The target is a DUF559 domain-containing protein from Alphaproteobacteria.

Target sequence: MSRSDRAAARNVAVLRARALRRTPSLPEGLLWQVLRTRPGDLKFRFQHPFERCTVDFYCPAARMVVEVDGDSHTMGSNPQRDAARDRWLATKGLHVLRFDAADVLRDVESVLRAILLAARR

Starting antibody Fv, with its heavy chain (HC) and light chain (LC) each numbered sequentially: VH: EVQLQQSGPGLVKPSQTLSLTCAISGDSISAKFSLWNWIRQSPSRGLEWLGRTFYDNGWSNDYAVSVKSRITINPDTSKNQFSLQLNSVTPEDTAVYYCARRMLIKLSGGLTQKEAVWGQGTMVTVSS VL: QAVVTQPASVSGSPGQSITISCTGTSSDVELLNLVSWYQQHPGKAPKLIIYEVSKRPSGISYRFSGSKSGNTASLTISGLQAEDEANYYCSSFSGRFSFGGGTKVTVL

Structure prediction before any mutation:
Amino acid sequence: MSRSDRAAARNVAVLRARALRRTPSLPEGLLWQVLRTRPGDLKFRFQHPFERCTVDFYCPAARMVVEVDGDSHTMGSNPQRDAARDRWLATKGLHVLRFDAADVLRDVESVLRAILLAARR
Amino acid sequence: EVQLQQSGPGLVKPSQTLSLTCAISGDSISAKFSLWNWIRQSPSRGLEWLGRTFYDNGWSNDYAVSVKSRITINPDTSKNQFSLQLNSVTPEDTAVYYCARRMLIKLSGGLTQKEAVWGQGTMVTVSS
Amino acid sequence: QAVVTQPASVSGSPGQSITISCTGTSSDVELLNLVSWYQQHPGKAPKLIIYEVSKRPSGISYRFSGSKSGNTASLTISGLQAEDEANYYCSSFSGRFSFGGGTKVTVL
């Protein structure tokens, strides 16, 4: 693959991320407010695109994805779709942490501690 | 610009319920990314967060552990206001009570918390 | 649970610089990355003067600056003026307010 082909592929990925990026929910916004400060010297990326999906938060150094799930009103297809998404991410060597939106809103401090603990393994 | 106007009685007898109201102008109580707080202050205890209410696909509340068994915060969307009720008060609940909005400011790529708007304060004395 | 501790008072003469400390627990220093500072004059509501350690809201004098090292955040007031005499509070939580005990600044 030529150098210009790789540059074009990167440009498409950037444009796709911009087109898919959405207004965060309140719990996602609260968690991003914390994660953007590089806690534990870890850099997080918000709404990071991968080949098949966009994840809420991605830490490259820890190869870790962090997801904030909405309330339980979502029908049962969400748990099975989440599991399939998590399996795909695992095939890419990524560790997925999931937190309920209510837990983020109630106690973002404990969520951060769990994330930092998991990032250190 | 958002302004918060407080109302409610300044004298409450022990064992009764303290009840205050915070009226909002310049924005909706249901505005996304707004957190509606009650905070109190006494000379001996300083500033103390009591709790908050907010709308995010439904109304939710979050209360400080120290008052969780006695406090209720209720939004009223029709009047664009929110209330504080604190049950079974004692003289230790004597304080200036503030309502406050903390808003997460939406920015491209995420949110940043940078602004709080406070009500004028209400002195509440708990005494027989 | 209290996260931060402040000295009860700090004093300085006009024109001097003073620093107020806000010390967190050693177990969660990363939450100090979200520390805010409030100024309160008697009879008035608290006023936000610093957020996210070192950022100033619009309208806040450059004489107010913030910093953080380890588990201690600091507010520095340079060029101390009489109107800076007030109580100052730090807060380390972004979703909940967890205030320090406050610091009375006296201008001598």
């Amino acid at each position: 693959m030529s150098r210009s082909d790789r540059a074009a592929a990167r440009n498409v990925a950037v444009l796709r991320a911009r087109a898919l990026r959405r207004t965060p929910s309140l719990p996602e916004g609260l968690l991003w407010q914390v994660l953007r400060t590089r806690p534990g010297d870890l850099k997080f990326r918000f709404q990071h695109p991968f080949e098949r999906c966009t994840v809420d938060f991605y830490c490259p150094a820890a190869r870790m994805v962090v997801e904030v799930d909405g309330d339980s009103h979502t029908m049962g297809s969400n748990p099975q779709r989440d599991a399939a998404r998590d399996r795909w991410l695992a095939t890419k060597g990524l560790h997925v942490l999931r937190f309920d939106a209510a837990d983020v809103l109630r106690d973002v401090e404990s969520v951060l501690r769990a994330i930092l603990l998991a990032a250190r393994r | 610009e958002v302004q918060l106007q407080q109302s409610g009685p300044g004298l409450v007898k022990p064992s009764q319920t303290l009840s205050l109201t915070c009226a909002i102008s310049g924005d909706s109580i249901s505005a996304k990314f707004s957190l509606w707080n009650w905070i109190r202050q006494s000379p001996s205890r300083g500033l103390e967060w009591l709790g908050r209410t907010f709308y995010d696909n439904g109304w939710s509340n979050d209360y400080a552990v120290s008052v969780k068994s006695r406090i209720t915060i209720n939004p009223d969307t029709s009047k664009n206001q929110f209330s504080l009720q604190l049950n079974s008060v004692t003289p230790e609940d004597t304080a200036v009570y503030y309502c406050a909005r903390r808003m997460l400011i939406k920015l491209s790529g995420g949110l940043t918390q940078k602004e709080a708007v406070w009500g004028q304060g209400t002195m509440v004395t708990v005494s027989s | 649970q209290a996260v931060v501790t402040q000295p009860a008072s700090v004093s300085g003469s006009p024109g001097q610089s003073i620093t107020i400390s806000c010390t967190g627990t050693s177990s969660d220093v990363e939450l100090l990355n979200l520390v805010s500072w409030y100024q309160q004059h008697p009879g008035k509501a608290p006023k936000l003067i610093i957020y996210e350690v070192s950022k100033r809201p619009s309208g806040i004098s450059y004489r107010f600056s913030g910093s953080k090292s380890g588990n201690t955040a600091s507010l520095t007031i340079s060029g101390l003026q009489a109107e800076d005499e007030a109580n100052y509070y730090c807060s380390s939580f972004s979703g909940r307010f967890s205030f320090g005990g406050g610091t009375k600044v006296t201008v001598l």

All structures and binding effects here are computational predictions, not experimental measurements.

## Trial 1: HC Phe33Trp and LC Asn33Pro

HC Phe33 rests against target Leu26, and LC Asn33 hydrogen-bonds to target Thr37. Do these mutations improve predicted recognition of the target?

Result: No, predicted recognition worsens greatly, and the starting design remains the parent.

The complex cannot be modelled with confidence. Tryptophan may be too bulky, or proline may distort its loop while removing a hydrogen bond; either could be responsible.

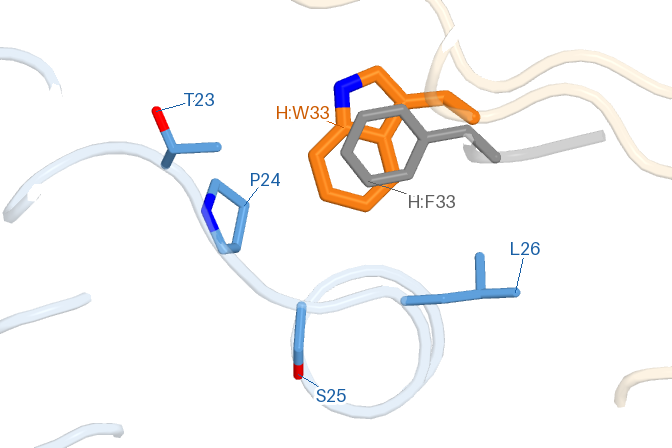
HC Phe33Trp beside target Thr23 to Leu26, with the old side chain gray, the new one orange and target residues blue. Throughout, dashed lines are the polar contacts of just the one model drawn; only those that persist from model to model count as bonds in the text.

## Trial 2: HC Leu111Glu and LC Glu30Asp

HC Leu111 touches target Pro24 and Gly29, while LC Glu30 lies against target Pro39 and Leu116. Could this pair give a tighter modelled hold?

Result: No, the modelled hold stays similar, and the parent is kept.

HC Glu111 finds no lasting partner. The shorter LC Asp30 keeps target Pro39 and trades Leu116 for a hydrogen bond to the Gly40 backbone. HC Lys32 also bonds to the backbone of target Pro24, so gains may offset losses.

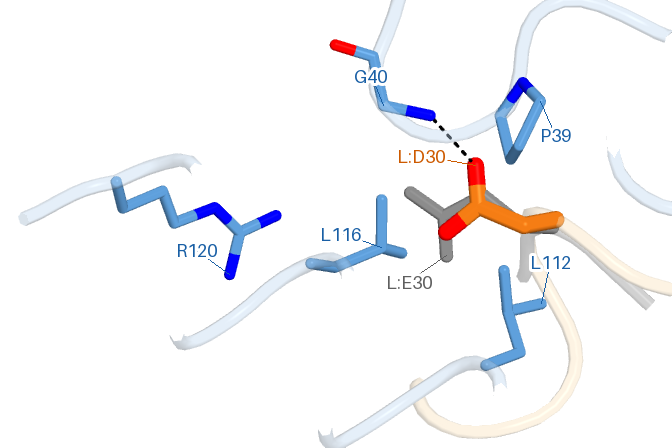
LC Glu30Asp near target Pro39, Gly40 and Leu116.

## Trial 3: HC Asp56Tyr

HC Asp56, in CDR-H2, touches only target Leu26. Is tyrosine an upgrade over the parent for predicted binding?

Result: Yes, it is a predicted upgrade, and this variant becomes the parent.

The ring keeps target Leu26 and adds Pro27, Ala101 and Leu105. These helical residues form a nonpolar patch, which probably suits a broad aromatic side chain better than a small charged one that is costly to strip of water.

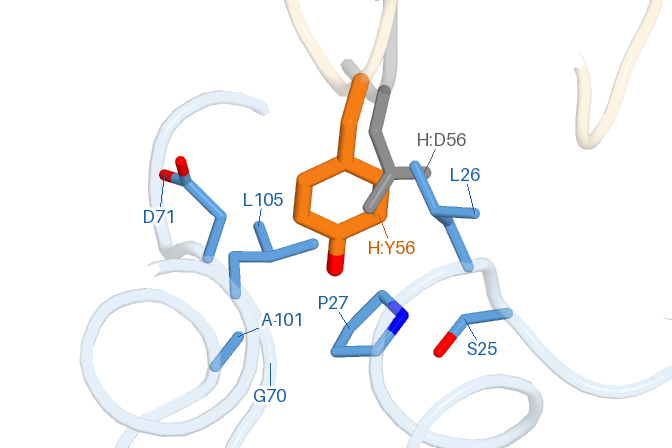
HC Asp56Tyr among target Leu26, Pro27, Ala101 and Leu105.

## Trial 4: LC Leu34Tyr

LC Leu34, in CDR-L1, sits against Val34 and Thr37 on a target helix. Is the tyrosine variant predicted to bind less well than the parent?

Result: Yes, far less well in the prediction, so it is dropped.

No reliable bound arrangement emerges, leaving no contacts to inspect. Perhaps leucine fits this spot in a way that a long, rigid ring cannot.

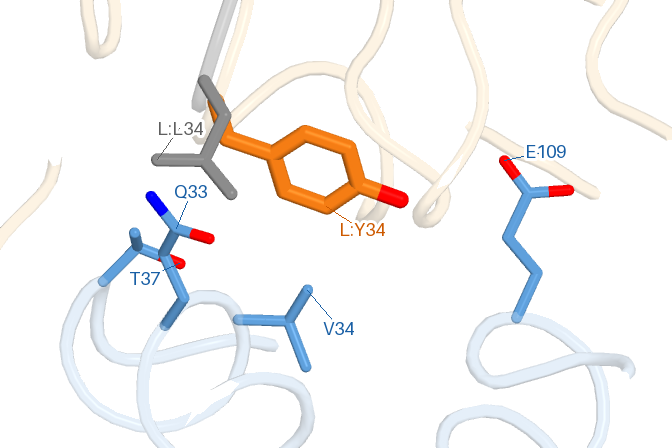
LC Leu34Tyr next to target Gln33, Val34 and Thr37.

## Trial 5: HC Leu104Val and LC Ser94Val

HC Leu104 contacts target Leu26 and Leu30, and its backbone hydrogen-bonds to target Gln33. LC Ser94 hydrogen-bonds to target Glu109. Do two valines confer better computed recognition?

Result: Yes, computed recognition improves, and both enter the parent.

HC Val104 keeps both target leucines and adds Gly29, while LC Val94 lies against target Glu109. Both old hydrogen bonds disappear, and HC Lys32 gains one to the target Pro24 backbone. Closer nonpolar packing may explain the gain, but neither mutation can take the credit alone.

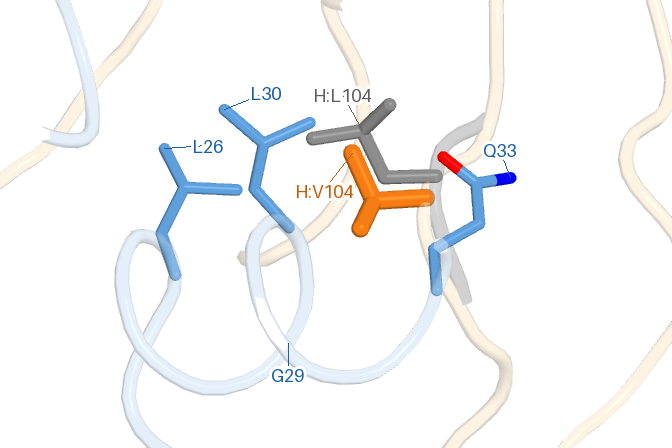
HC Leu104Val against target Leu26, Gly29, Leu30 and Gln33.

## Trial 6: HC Lys114Arg

HC Lys114, in CDR-H3, makes no persistent contact with the target. Could arginine tighten the predicted hold?

Result: No, the predicted hold is much the same, and the parent stands.

Arginine finds no partner either. Exchanging positive side chains outside the contact surface probably changes little that the target encounters.

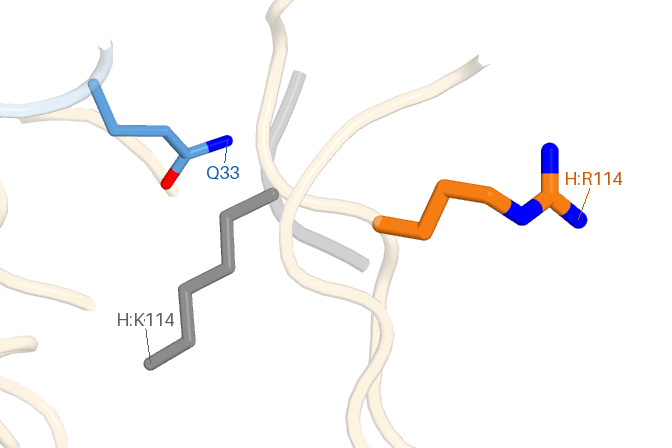
HC Lys114Arg with target Gln33.

## Trial 7: HC Leu111Ile and LC Asp28Tyr

In the current parent, HC Leu111 leans on target Arg36, and LC Asp28 forms a salt bridge with target Arg113. Is this pair an upgrade for modelled binding?

Result: No, it is a sideways move in the model and is not kept.

HC Ile111 only grazes target Arg36. LC Tyr28 gives up the salt bridge and settles against target Glu109. The bridge seems dispensable, or the new packing compensates for it.

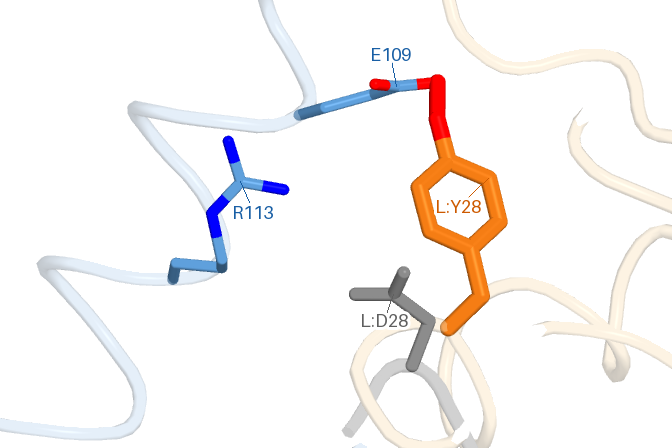
LC Asp28Tyr near target Glu109 and Arg113.

## Trial 8: LC Leu34Lys

LC Leu34 still covers target Val34 and Thr37. Is a variant with lysine here expected to bind less well than the parent?

Result: Yes, predicted binding is much weaker, and leucine stays.

The lysine hydrogen-bonds to target Gln33, and LC Val94 picks up target Val34. However, position 34 loses both original contacts and brings a positive charge close to target Arg36. Lost packing and repulsion probably outweigh the new bond.

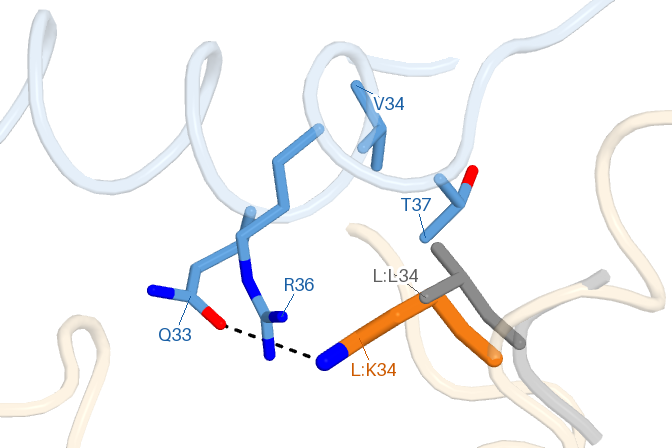
LC Leu34Lys among target Gln33, Val34, Arg36 and Thr37.

## Trial 9: HC Tyr56Phe and LC Leu34Phe

HC Tyr56 spans target Leu26, Pro27, Ala101 and Leu105, and LC Leu34 meets target Val34 and Thr37. Do two phenylalanines improve predicted recognition?

Result: No, predicted recognition worsens sharply, and the parent is unchanged.

Both rings keep their predecessors' partners, and LC Val94 adds target Val34, so the contacts do not explain the drop. Trials 4 and 8 cast suspicion on the LC change, though losing the HC tyrosine's hydroxyl may also matter.

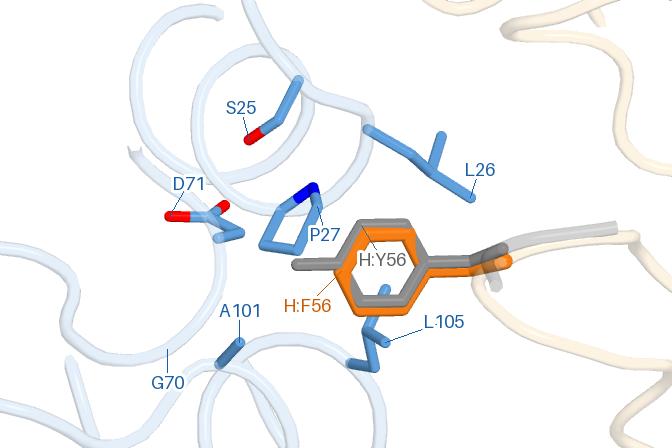
HC Tyr56Phe beside target Leu26, Pro27, Asp71, Ala101 and Leu105.

## Trial 10: HC Ile105Pro and LC Phe93Trp

HC Ile105 touches target Pro24 and Gly29, while LC Phe93 just brushes target Gln33. Could these mutations give a tighter computed hold?

Result: No, the computed hold stays similar, so neither is carried forward.

HC Pro105 shifts to target Gln33, LC Trp93 reaches target Leu30 and Gln33, and HC Leu107 picks up target Pro24 and Phe46. Meanwhile, the HC Lys32 hydrogen bond and LC Asp28 salt bridge vanish, and LC Leu34 swaps target Thr37 for Gln33. The rearrangement appears to cost about what it gains.

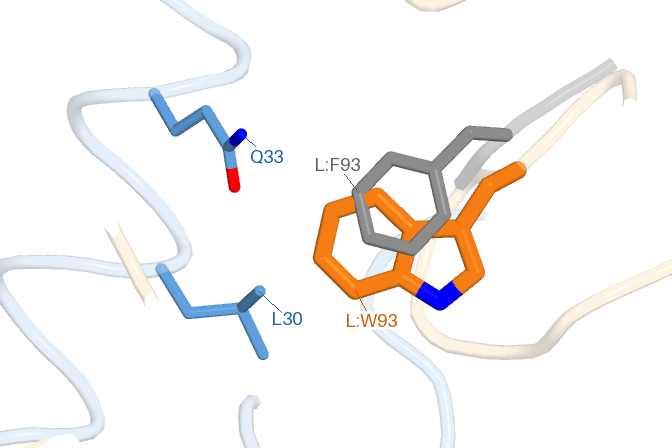
LC Phe93Trp facing target Leu30 and Gln33.

## Trial 11: HC Lys32Arg

HC Lys32 hydrogen-bonds to the backbone of target Pro24 and touches Ser25, both in a loop. Is arginine a predicted upgrade for binding?

Result: No, the prediction is a sideways move, and lysine stays.

Arginine preserves the bond and touches target Thr23 instead of Ser25. Either long hydrogen-bond donor seems able to serve this backbone carbonyl.

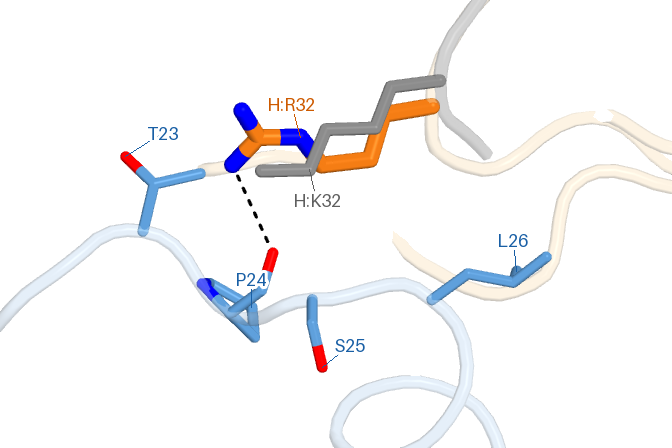
HC Lys32Arg along target Thr23, Pro24 and Ser25.

## Trial 12: HC Leu35Tyr and HC Arg102Ser

HC Leu35 contacts target Leu26, and HC Arg102 hydrogen-bonds to target Gln33. Does the double variant bind less well than the parent in the model?

Result: Yes, modelled binding is weaker, and the parent is retained.

HC Tyr35 only skims target Leu26, Leu30 and Leu105, and HC Ser102 makes no stable contact, presumably being too short. Either loss could account for the decline.

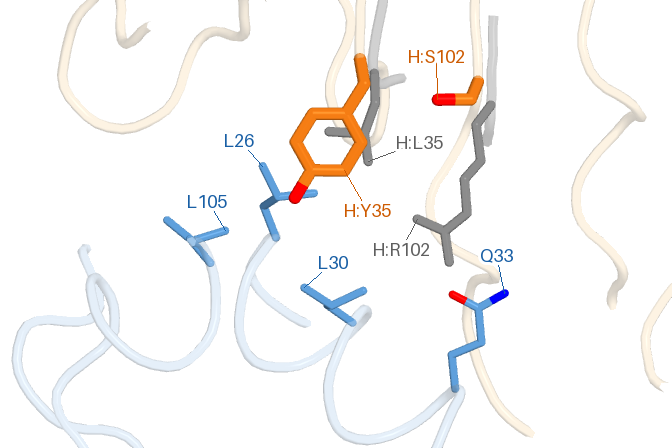
HC Leu35Tyr and HC Arg102Ser near target Leu26, Leu30, Gln33 and Leu105.

## Trial 13: HC Val104Ala and HC Leu111His

HC Val104 nestles against target Leu26, Gly29 and Leu30, and HC Leu111 against target Arg36. Do alanine and histidine improve computed recognition?

Result: No, computed recognition is essentially unaffected, and the parent stands.

HC Ala104 keeps only target Leu30, and HC His111 has no regular partner. The contacts do not explain why this costs so little, but the result cautions against crediting HC Val104 alone for trial 5.

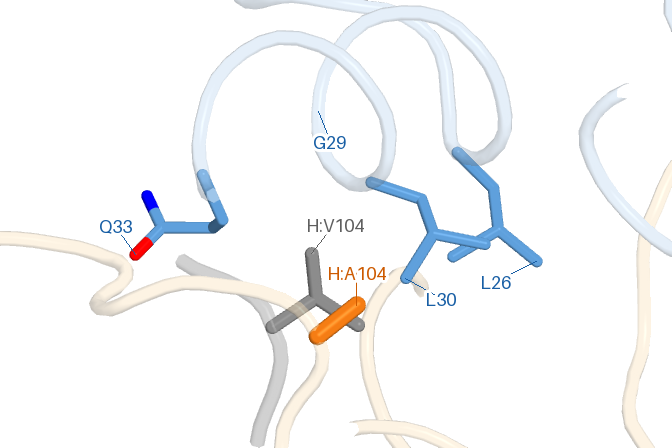
HC Val104Ala beside target Leu26, Gly29 and Leu30.

## Trial 14: HC Tyr56Asp and LC Leu34Ile

HC Tyr56 covers target Leu26, Pro27, Ala101 and Leu105, while LC Leu34 rests on target Val34 and Thr37. Could this pair tighten the predicted hold?

Result: No, the predicted hold is far looser, and both mutations are discarded.

HC Asp56 reaches only target Leu26, undoing the packing gained in trial 3. LC Ile34, branched nearer its backbone than leucine, makes only glancing contact with target Gln33, Val34 and Thr37. Both changes plausibly contribute.

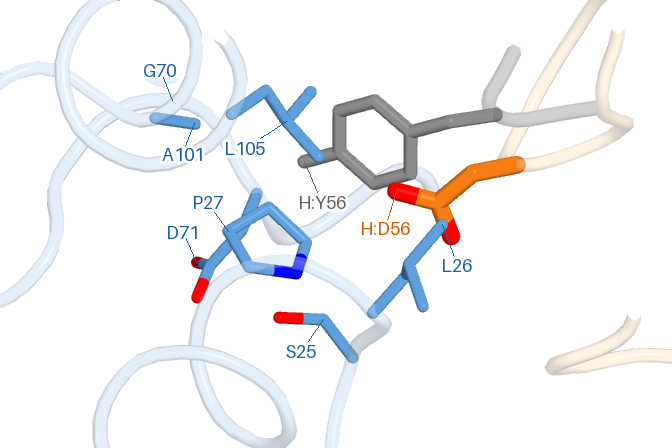
HC Tyr56Asp at target Leu26, Pro27, Ala101 and Leu105.

## Trial 15: HC Asn57Lys and HC Lys106Val

HC Asn57 lightly touches target Asp71 and Ser72, and HC Lys106 has no consistent partner in this parent. Is the pair an upgrade for modelled binding?

Result: Yes, it is an upgrade in the model and becomes the parent.

HC Lys57 hydrogen-bonds to the backbone of target Gly70. HC Val106 meets target Pro24, and its backbone bonds to target Trp32 and Arg36. Nearby, HC Tyr56 gains a hydrogen bond to target Asp71, and HC Val104 and Ile105 engage target Gln33, although HC Leu35 leaves target Leu26.

Removing a positive charge may let CDR-H3 settle beside target Arg36, while the longer HC Lys57 may anchor CDR-H2. Their separate contributions are unknown.

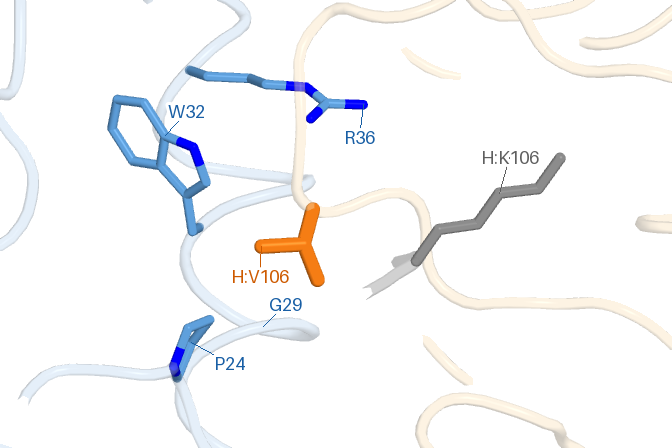
HC Lys106Val near target Pro24, Trp32 and Arg36, with the old binder overlaid on the new pose.

## Trial 16: HC Met103Leu and HC Ile105Leu

HC Met103 grazes target Gln33. HC Ile105 lies against target Arg36 and uses its backbone to hydrogen-bond to both target residues. Is the double-leucine variant predicted to bind less well than the parent?

Result: No, it is predicted to bind about as well, and the parent is kept.

HC Leu103 still grazes target Gln33, while HC Leu105 loses its bonds and only brushes target Arg36. HC Tyr56 loses target Asp71 and HC Val104 loses target Gln33, but HC Leu35 regains target Leu26. The contacts do not fully explain the tie.

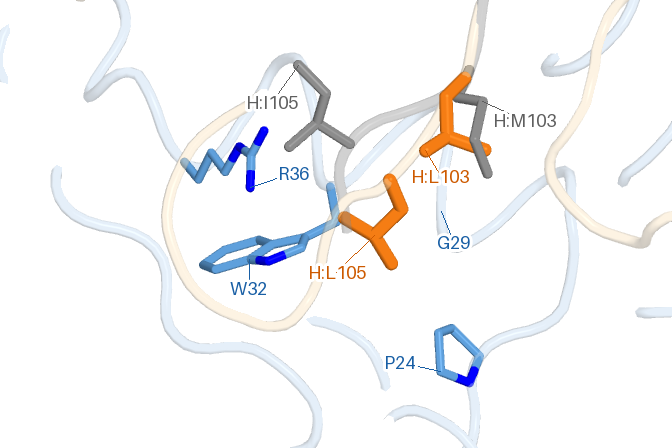
HC Ile105Leu and HC Met103Leu near target Pro24, Gly29, Trp32 and Arg36, with the old binder overlaid on the new pose.

## What the target wants

The best design comes from trial 15 and carries HC Asp56Tyr, Asn57Lys, Leu104Val and Lys106Val with LC Ser94Val. It is predicted to bind far better than the start, with a confidently modelled interface.

Final sequence: VH: EVQLQQSGPGLVKPSQTLSLTCAISGDSISAKFSLWNWIRQSPSRGLEWLGRTFYYKGWSNDYAVSVKSRITINPDTSKNQFSLQLNSVTPEDTAVYYCARRMVIVLSGGLTQKEAVWGQGTMVTVSS VL: QAVVTQPASVSGSPGQSITISCTGTSSDVELLNLVSWYQQHPGKAPKLIIYEVSKRPSGISYRFSGSKSGNTASLTISGLQAEDEANYYCSSFVGRFSFGGGTKVTVL

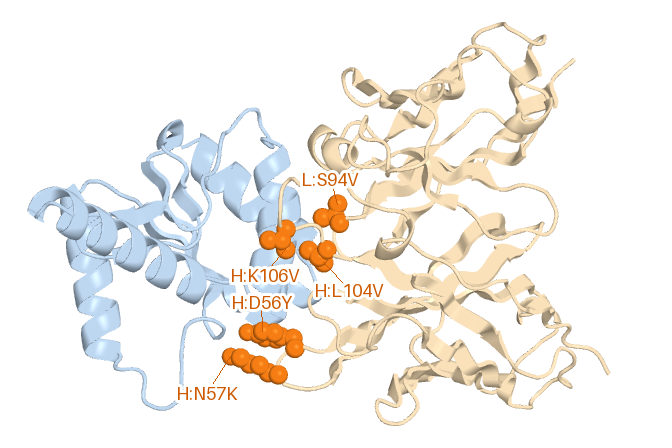
The final complex, with the target pale blue, the binder pale orange and side chains that differ from the start as orange spheres.

The predictions favor aromatic cover for the nonpolar patch around target Leu26 and Leu105, supplied by HC Phe33, Phe54 and Tyr56. Tyrosine over aspartate at HC 56 is the one gain traced to a single mutation.

They also favor leucine at LC 34, against target Val34 and Thr37. Tyrosine and lysine each do great harm alone, and variants containing phenylalanine or isoleucine fare badly too.

In CDR-H3, the favored design has compact nonpolar side chains at HC 104 and 106, with the backbone of HC 105 to 107 bonding to the target helix around Gln33 and Arg36. Long donors at HC 32, 52 and 57 reach the backbone of target Pro24, Leu105 and Gly70 respectively, while LC Val94 covers target Val108 and Glu109. HC 111 and 114 appear tolerant of change.

The predictions argue against charged residues at the Leu26 patch, positive charge facing target Arg36 from LC 34, and the pairings HC Phe33Trp with LC Asn33Pro and HC Leu35Tyr with HC Arg102Ser.